A binder for this site on a STAS domain-containing protein from Planctomycetia has to suit a chemically mixed, largely helical surface, where aliphatic side chains and a methionine lie among small polar residues and exposed charges. The problem is to cover the nonpolar parts without leaving polar groups short of partners or water.

Target sequence: MLNFTTSETGGVMIVSFEAVEEENLDWQFSRRDWLYKTIESREDGRFALDLTDVGYLASSEIGFLVTVKRRIDRRKGQLVLYGVAPYVLDIFRTMNLHKILEVADTRTAALARLRT

Starting design, a 66-residue minibinder: MNEFFKVYEQLKDPQLRIEFLDNYGILVDYYKENPNATKEDFEDFKKGFLKYFKKLAKAELFKKLQ

This is the structural model for those sequences.
């Protein structure tokens, strides 16, 4: 499952993920709920997802990422991913997720794509 | 949806079956809500989705044939 931390820079919320094995599932569900509510509270929100520390995605995390994108889109926000490992990119390409999830090569490129 | 059902049947792990159905529903809802999505985008999603889960089913089968 994916754990995460958040930070803000230049009006962009950065969500930094790490893959963790099954620990404290109740806490993880409450963290996801908090993230969804935070996204939904921001009209035109700008989000960057940092996957630098994510070397693998389980199929359950794919649904989570699409849900994040969907909730951002409902608020007319923007989402860019960066730090996406080649193995994870291959999964995205296999599932044609590149049409849903915009991926930038670097943090700087991701932030530049998000409007100020 | 014969191919959809065939992939579902190939997934023997109950957890993978749940993930297959849940992820499909999430992706379908995304395309229904996206005003910029075309019919071709929707069909490409379905092909890619089924392709990915067929790969998971094959990996599952390899483990059981050992």
């Amino acid at each position: 499952m994916l754990n995460f931390t958040t930070s803000e820079t230049g009006g962009v919320m950065i969500v930094s993920f790490e893959a963790v094995e099954e620990e404290n599932l109740d806490w993880q569900f409450s963290r996801r709920d908090w993230l969804y509510k935070t996204i939904e509270s921001r009209e035109d929100g700008r989000f960057a997802l940092d996957l630098t520390d994510v070397g693998y995605l389980a199929s359950s995390e794919i649904g989570f990422l699409v849900t994040v994108k969907r909730r951002i889109d409902r608020r007319k926000g923007q989402l860019v991913l960066y730090g996406v490992a080649p193995y994870v990119l291959d999964i995205f390409r296999t599932m044609n997720l590149h049409k849903i999830l915009e991926v930038a090569d670097t943090r700087t490129a991701a932030l530049a794509r998000l409007r100020t | 949806m014969n191919e959809f059902f065939k992939v579902y049947e190939q997934l023997k792990d109950p957890q993978l079956r749940i993930e297959f159905l849940d992820n499909y529903g999430i992706l379908v809802d995304y395309y229904k809500e996206n005003p910029n999505a075309t019919k071709e985008d929707f069909e490409d999603f379905k092909k890619g989705f089924l392709k990915y889960f067929k790969k998971l089913a094959k990996a599952e089968l390899f483990k059981k044939l050992q």

No binding measurements enter this account; every structure and every effect is a prediction.

The binder meets the target with its second and third helices. On helix 2, Ile26, Leu27 and Tyr30 pack against the target's Val66, and Glu33 pairs with the target's Arg70 and Arg74. On helix 3, Asp41 and Asp44 pair with the target's Lys99, while Tyr52 rests on its Ile62, Ile91 and Met95. Each candidate alters the best design so far, called the baseline, and is compared with it.

In the modelled complex, the E19Y candidate binds less favorably than the baseline. Glu19, on binder helix 2, hydrogen-bonds to the target's Ser59 and packs against Ser60. With tyrosine there, the binder cannot be placed reliably, so no new contacts can be described. A rigid aromatic ring may suit these small hydroxyl side chains less well than a flexible carboxylate does. Glu19 is kept.

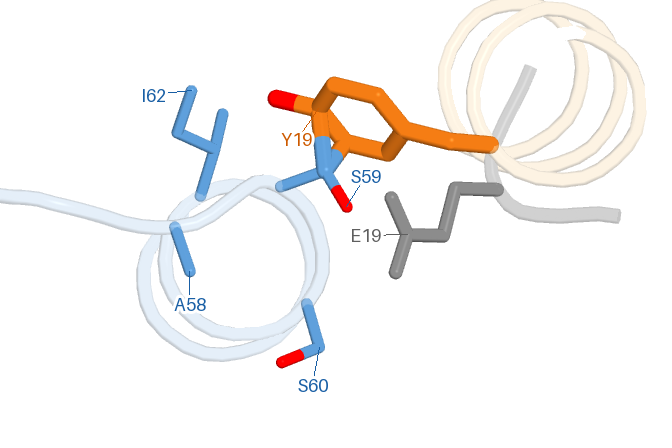
E19Y near target residues Ala58, Ser59, Ser60 and Ile62, with the old side chain in gray, the new one in orange and the target's residues in blue. In every panel, a dashed line is a polar contact in that particular model; only those that persist from model to model count as bonds in the text.

Against the baseline, N23L is predicted to bind far better. Asn23, one turn further along helix 2, hydrogen-bonds to the target backbone at Ser59 and Gly63. Leucine, similar in size but nonpolar, packs instead against the target's Ile62 and Met95. Nearby, the binder's Glu19 trades its hydrogen bond to Ser59 for packing, Phe49 eases away from Met95, and Tyr52 leaves Ile62. A well-fitted hydrophobic contact appears to be worth more here than the hydrogen bonds it replaces. N23L enters the baseline.

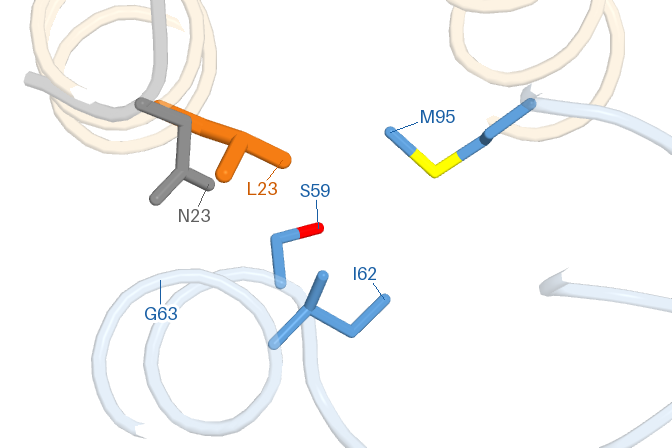
N23L with target residues Ser59, Ile62, Gly63 and Met95.

Computed binding after F49M is worse than that of the baseline. Phe49, on binder helix 3, only grazes the target's Met95, whereas methionine packs against it. The binder's Glu19 also regains its original serine contacts, and Asp29 reaches the target's Arg70. However, Leu23 loses the target's Ile62 and Leu27 loses Val66. The phenyl ring may help hold helix 2 in position for that packing, and it stays.

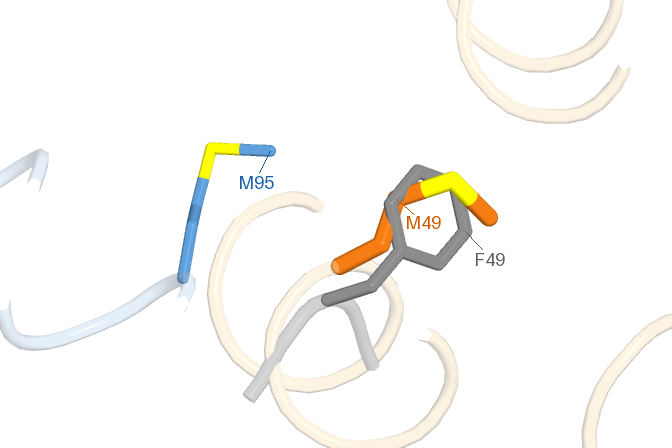
F49M beside the target's Met95.

With E19L, binding is expected to fall sharply relative to the baseline. The binder's Glu19 now just packs against the target's Ser59, yet replacing it with leucine leaves no dependable model of the complex. Since tyrosine also fares poorly, the position plausibly needs the charge or flexibility of glutamate, even when no hydrogen bond is evident. The change is dropped.

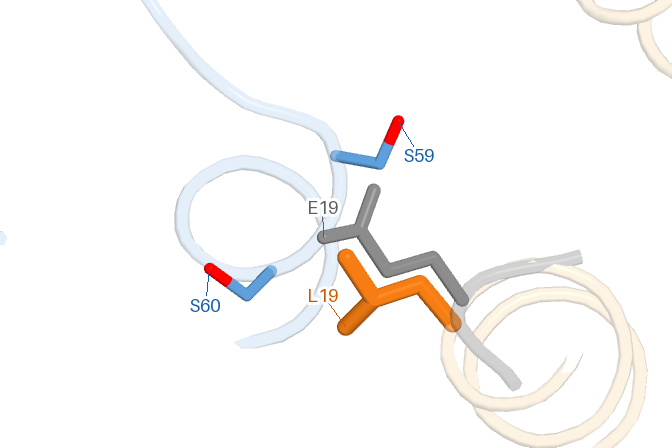
E19L with target residues Ser59 and Ser60.

Swapping in F45Y gives a candidate predicted to bind about as well as the baseline. Phe45, on binder helix 3, lies at the fringe of the target's Met95 and Asn96. Tyrosine packs against Asn96, Lys99 and Ile100, and the binder's Tyr52 recovers its contact with Ile62. The extra contacts bring no clear benefit, perhaps because partly burying a hydroxyl group offsets them. The baseline is unchanged.

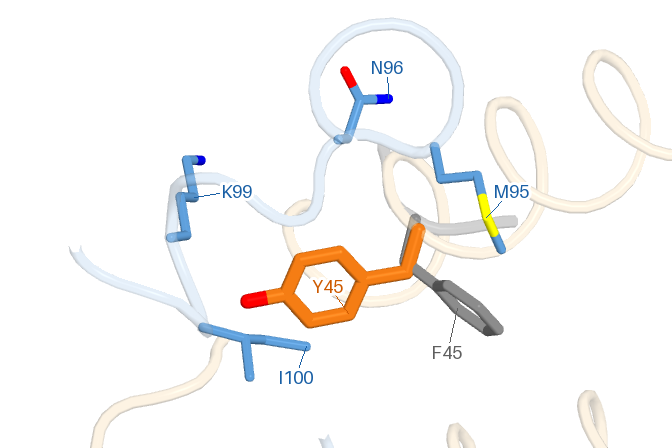
F45Y among target residues Met95, Asn96, Lys99 and Ile100.

With L23M in place, the models suggest that the binder holds the target far less well. The binder's Leu23 sits against the target's Ile62 and Met95, but the methionine candidate has no reliable bound arrangement. Both side chains are hydrophobic, so that property alone is evidently not enough. The compact, branched shape of leucine probably fits where a longer, more flexible chain does not. Leu23 remains.

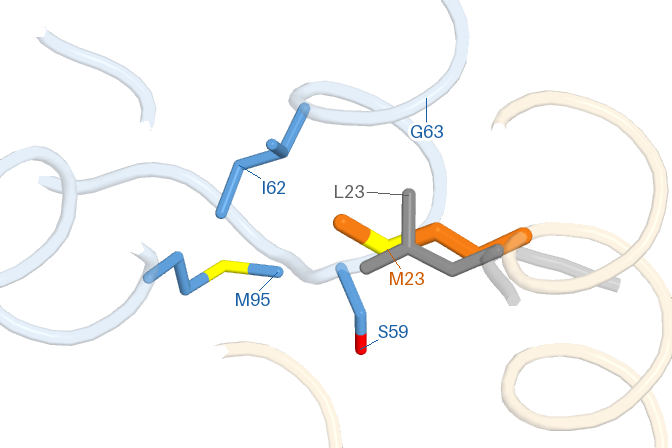
L23M with target residues Ser59, Ile62, Gly63 and Met95.

The Y52K candidate binds much less favorably than the baseline in the computed comparison. Tyr52, on binder helix 3, covers the target's Ile91 and Met95. Lysine removes a broad ring and introduces a charge beside this nonpolar patch, and the binder's position becomes uncertain. Either the lost packing or the cost of shielding the charge from water could be responsible. Tyr52 is retained.

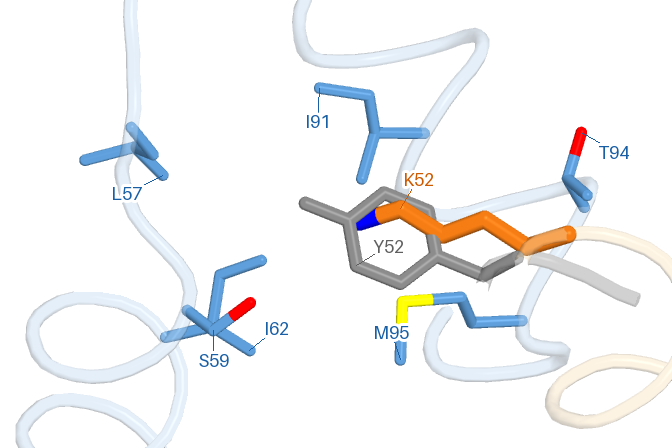
Y52K with target residues including Ile62, Ile91, Thr94 and Met95.

Relative to the baseline, L56S is predicted to bind worse. Leu56, further along binder helix 3, only brushes the target's Ser59, and serine makes no lasting contact with the target. The binder's Phe53 moves onto Ser59, and Glu19 switches from packing on that residue to hydrogen-bonding with it. These small shifts do not explain the decline, although serine's low helix propensity may contribute. Leucine stays.

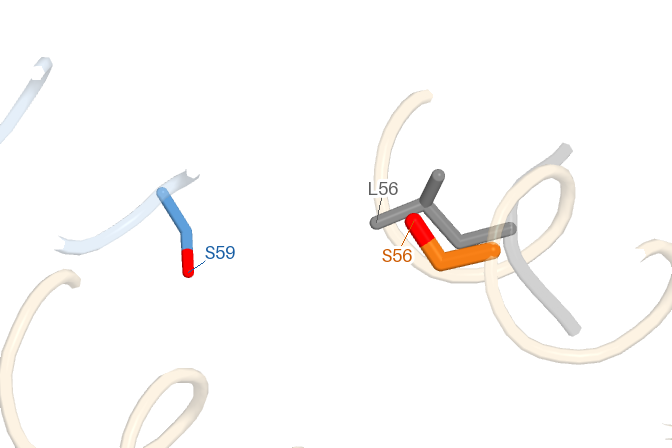
L56S near the target's Ser59.

Predicted binding after K55I is on par with that of the baseline. Lys55, on binder helix 3, makes only glancing contact with the target's Thr94, and the same is true of isoleucine. A hydrophobic side chain seems to find little to bury at this edge of the site. The change is not adopted.

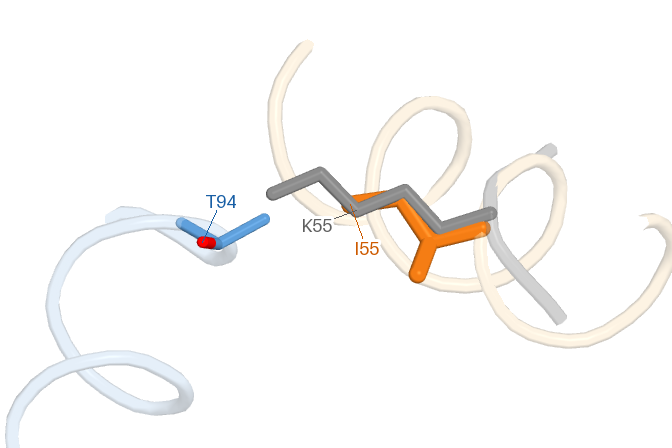
K55I beside the target's Thr94.

On introducing Y31L, binding is expected to increase over the baseline. Tyr31, on binder helix 2, packs against the target's Ile100, while leucine has no persistent target contact. The binder's Phe45, previously marginal, now packs against the target's Asn96, Leu97 and Ile100. The benefit therefore looks indirect: removing the bulky ring may let Phe45 settle onto the target. Y31L joins N23L in the baseline.

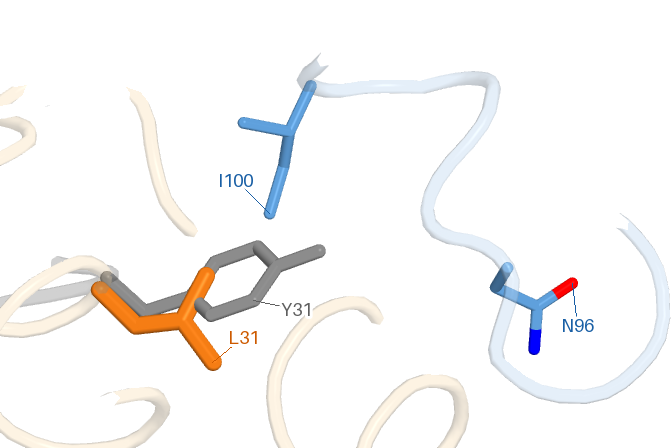
Y31L with target residues Asn96 and Ile100.

Exchanging glutamate for arginine in E33R yields a far weaker predicted binder than the baseline. Glu33, toward the end of binder helix 2, forms salt bridges with the target's Arg70 and Arg74 and packs along Arg70. Arginine preserves the packing but loses the bridges and brings its own positive charge close to Arg70. Turning attraction into repulsion is the likely cause, and Glu33 is kept.

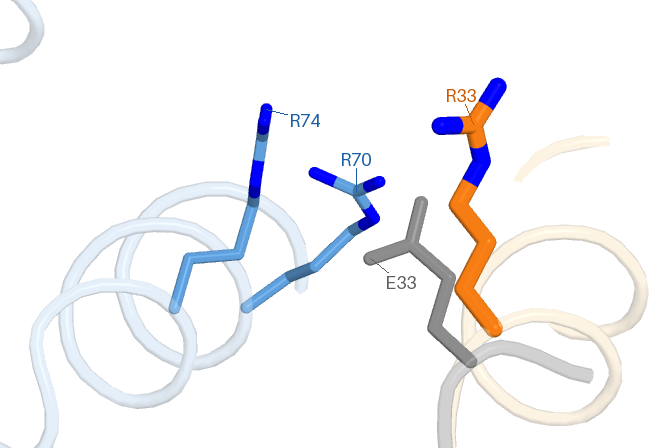
E33R facing target residues Arg70 and Arg74.

Applied to the baseline that now carries Leu31, K55I appears in the models to leave binding about the same. In this background, the binder's Lys55 forms a salt bridge with the target's Asp90 and a hydrogen bond with Thr94. Isoleucine gives up both and merely skims Thr94. These polar contacts thus seem to add little, as is common where water competes for the same groups. Lys55 remains.

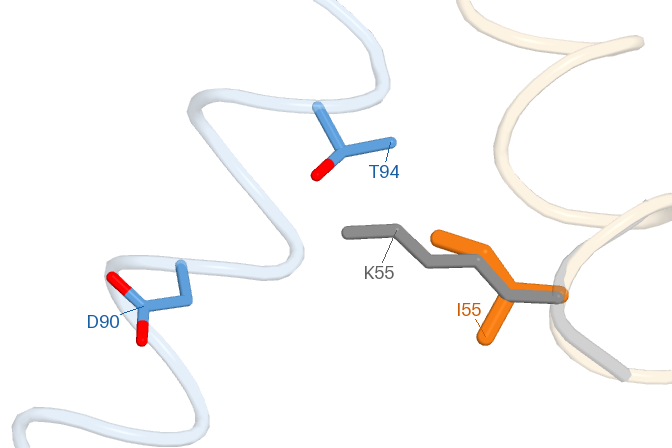
K55I with target residues Asp90 and Thr94.

The modelled F45I candidate binds more favorably than the baseline. The binder's Phe45 packs against the target's Asn96, Leu97 and Ile100; isoleucine keeps Asn96 and Ile100 but exchanges Leu97 for Lys99. The binder's Asp41 and Asp44 also gain packing against Lys99, with Asp41 forming a salt bridge to it. Tyrosine reached the same target residues without benefit, though in the Tyr31 background, so the advantage may lie in a smaller side chain that lets the aspartates close around the lysine. F45I is carried forward.

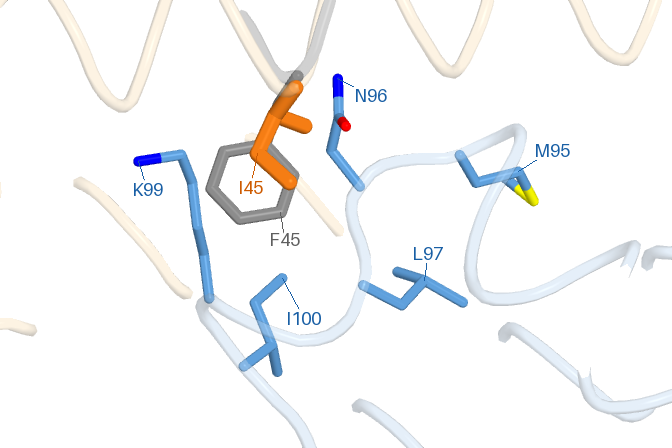
F45I among target residues Met95, Asn96, Leu97, Lys99 and Ile100.

Compared with this updated baseline, K55I is predicted to bind about equally well. The binder's Lys55 now lies only just within reach of the target's Asp90 and Thr94, and isoleucine grazes Thr94 alone. The binder's Asp29 gains packing on the target's Arg70, with no clear overall effect. Position 55 again looks peripheral, and the lysine stays.

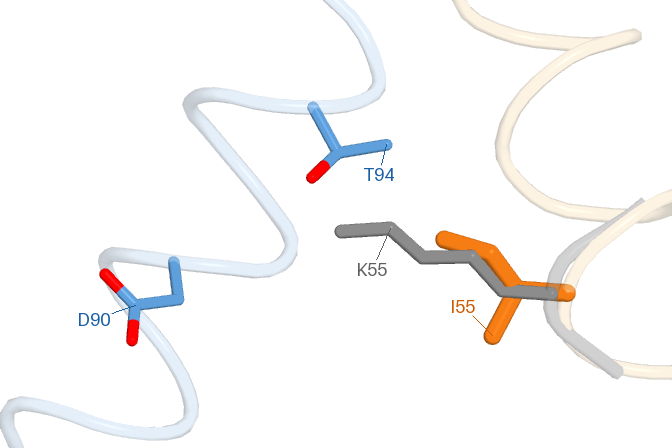
K55I near target residues Asp90 and Thr94.

Computed binding after K51R is about level with that of the baseline. Lys51, on binder helix 3, packs against the target's Thr94. Arginine retains this contact and the positive charge, and adds hydrogen bonds to the Thr94 backbone and to the target's Asn96. These bonds may simply replace equivalent ones to water. The change is not taken up.

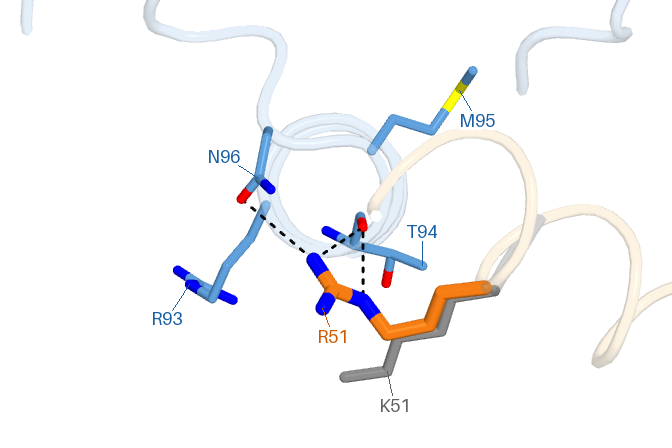
K51R with target residues Arg93, Thr94, Met95 and Asn96.

With A59M, binding is expected to stay close to the baseline. Neither alanine nor the longer methionine at this position on binder helix 3 maintains contact with the target. The added hydrophobic surface apparently has nothing to settle against, and the binder keeps Ala59.

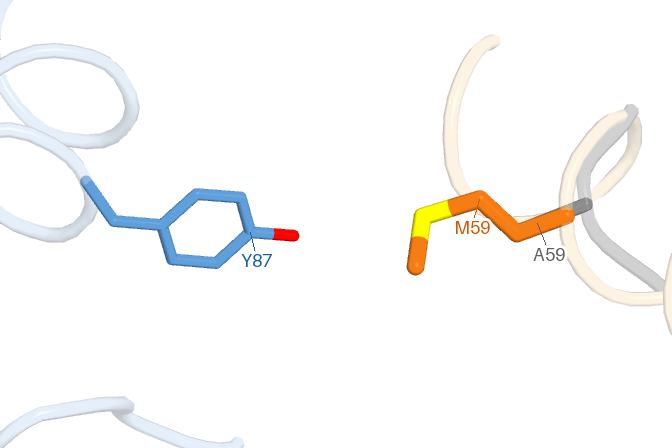
A59M with the target's Tyr87.

The best design overall is N23L/Y31L/F45I. It is predicted to bind far better than the starting design, and its interface is modelled with confidence.

Final sequence: MNEFFKVYEQLKDPQLRIEFLDLYGILVDYLKENPNATKEDFEDIKKGFLKYFKKLAKAELFKKLQ

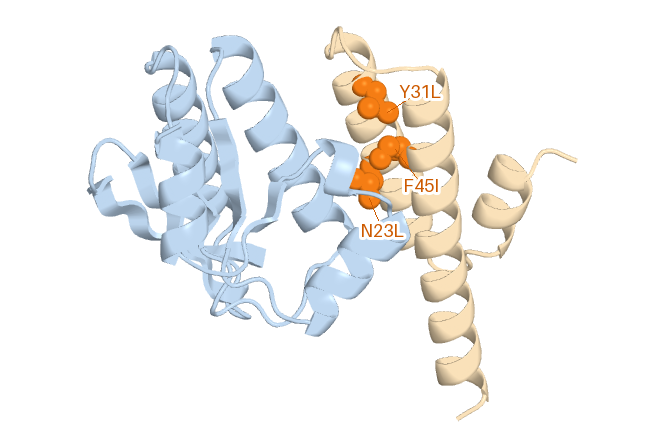
The whole final complex, with the target in pale blue, the binder in pale orange and the side chains that differ from the start as orange spheres.

For this target, the predictions favor a closely fitted nonpolar center flanked by acidic residues. Binder position 23 is best served by leucine, which in the final model lies against the target's Ser59 and Ile62, and Tyr52 supplies a ring to cover Ile91 and Met95. Isoleucine at 45, accompanied by leucine at 31, suits the target's Asn96, Lys99 and Ile100. The binder's Ile26, Leu27 and Tyr30 cover Val66, with Tyr30 also hydrogen-bonding to Asp73, although none of these positions is varied here. At the flanks, binder Glu33 pairs with the target's Arg70 and Arg74, Asp29 with Arg70, and Asp41 and Asp44 with Lys99; of these acids, only Glu33 is tested directly.

The predictions argue against a positive charge at binder position 33 or 52, methionine at 23, and tyrosine or leucine in place of Glu19. They also favor keeping Phe49 and Leu56, despite their slight contact with the target. The changes tried at 51, 55 and 59 make little predicted difference, suggesting that fit at the center and charge pairing with the target's arginines matter more than extra bonds or bulk along that edge.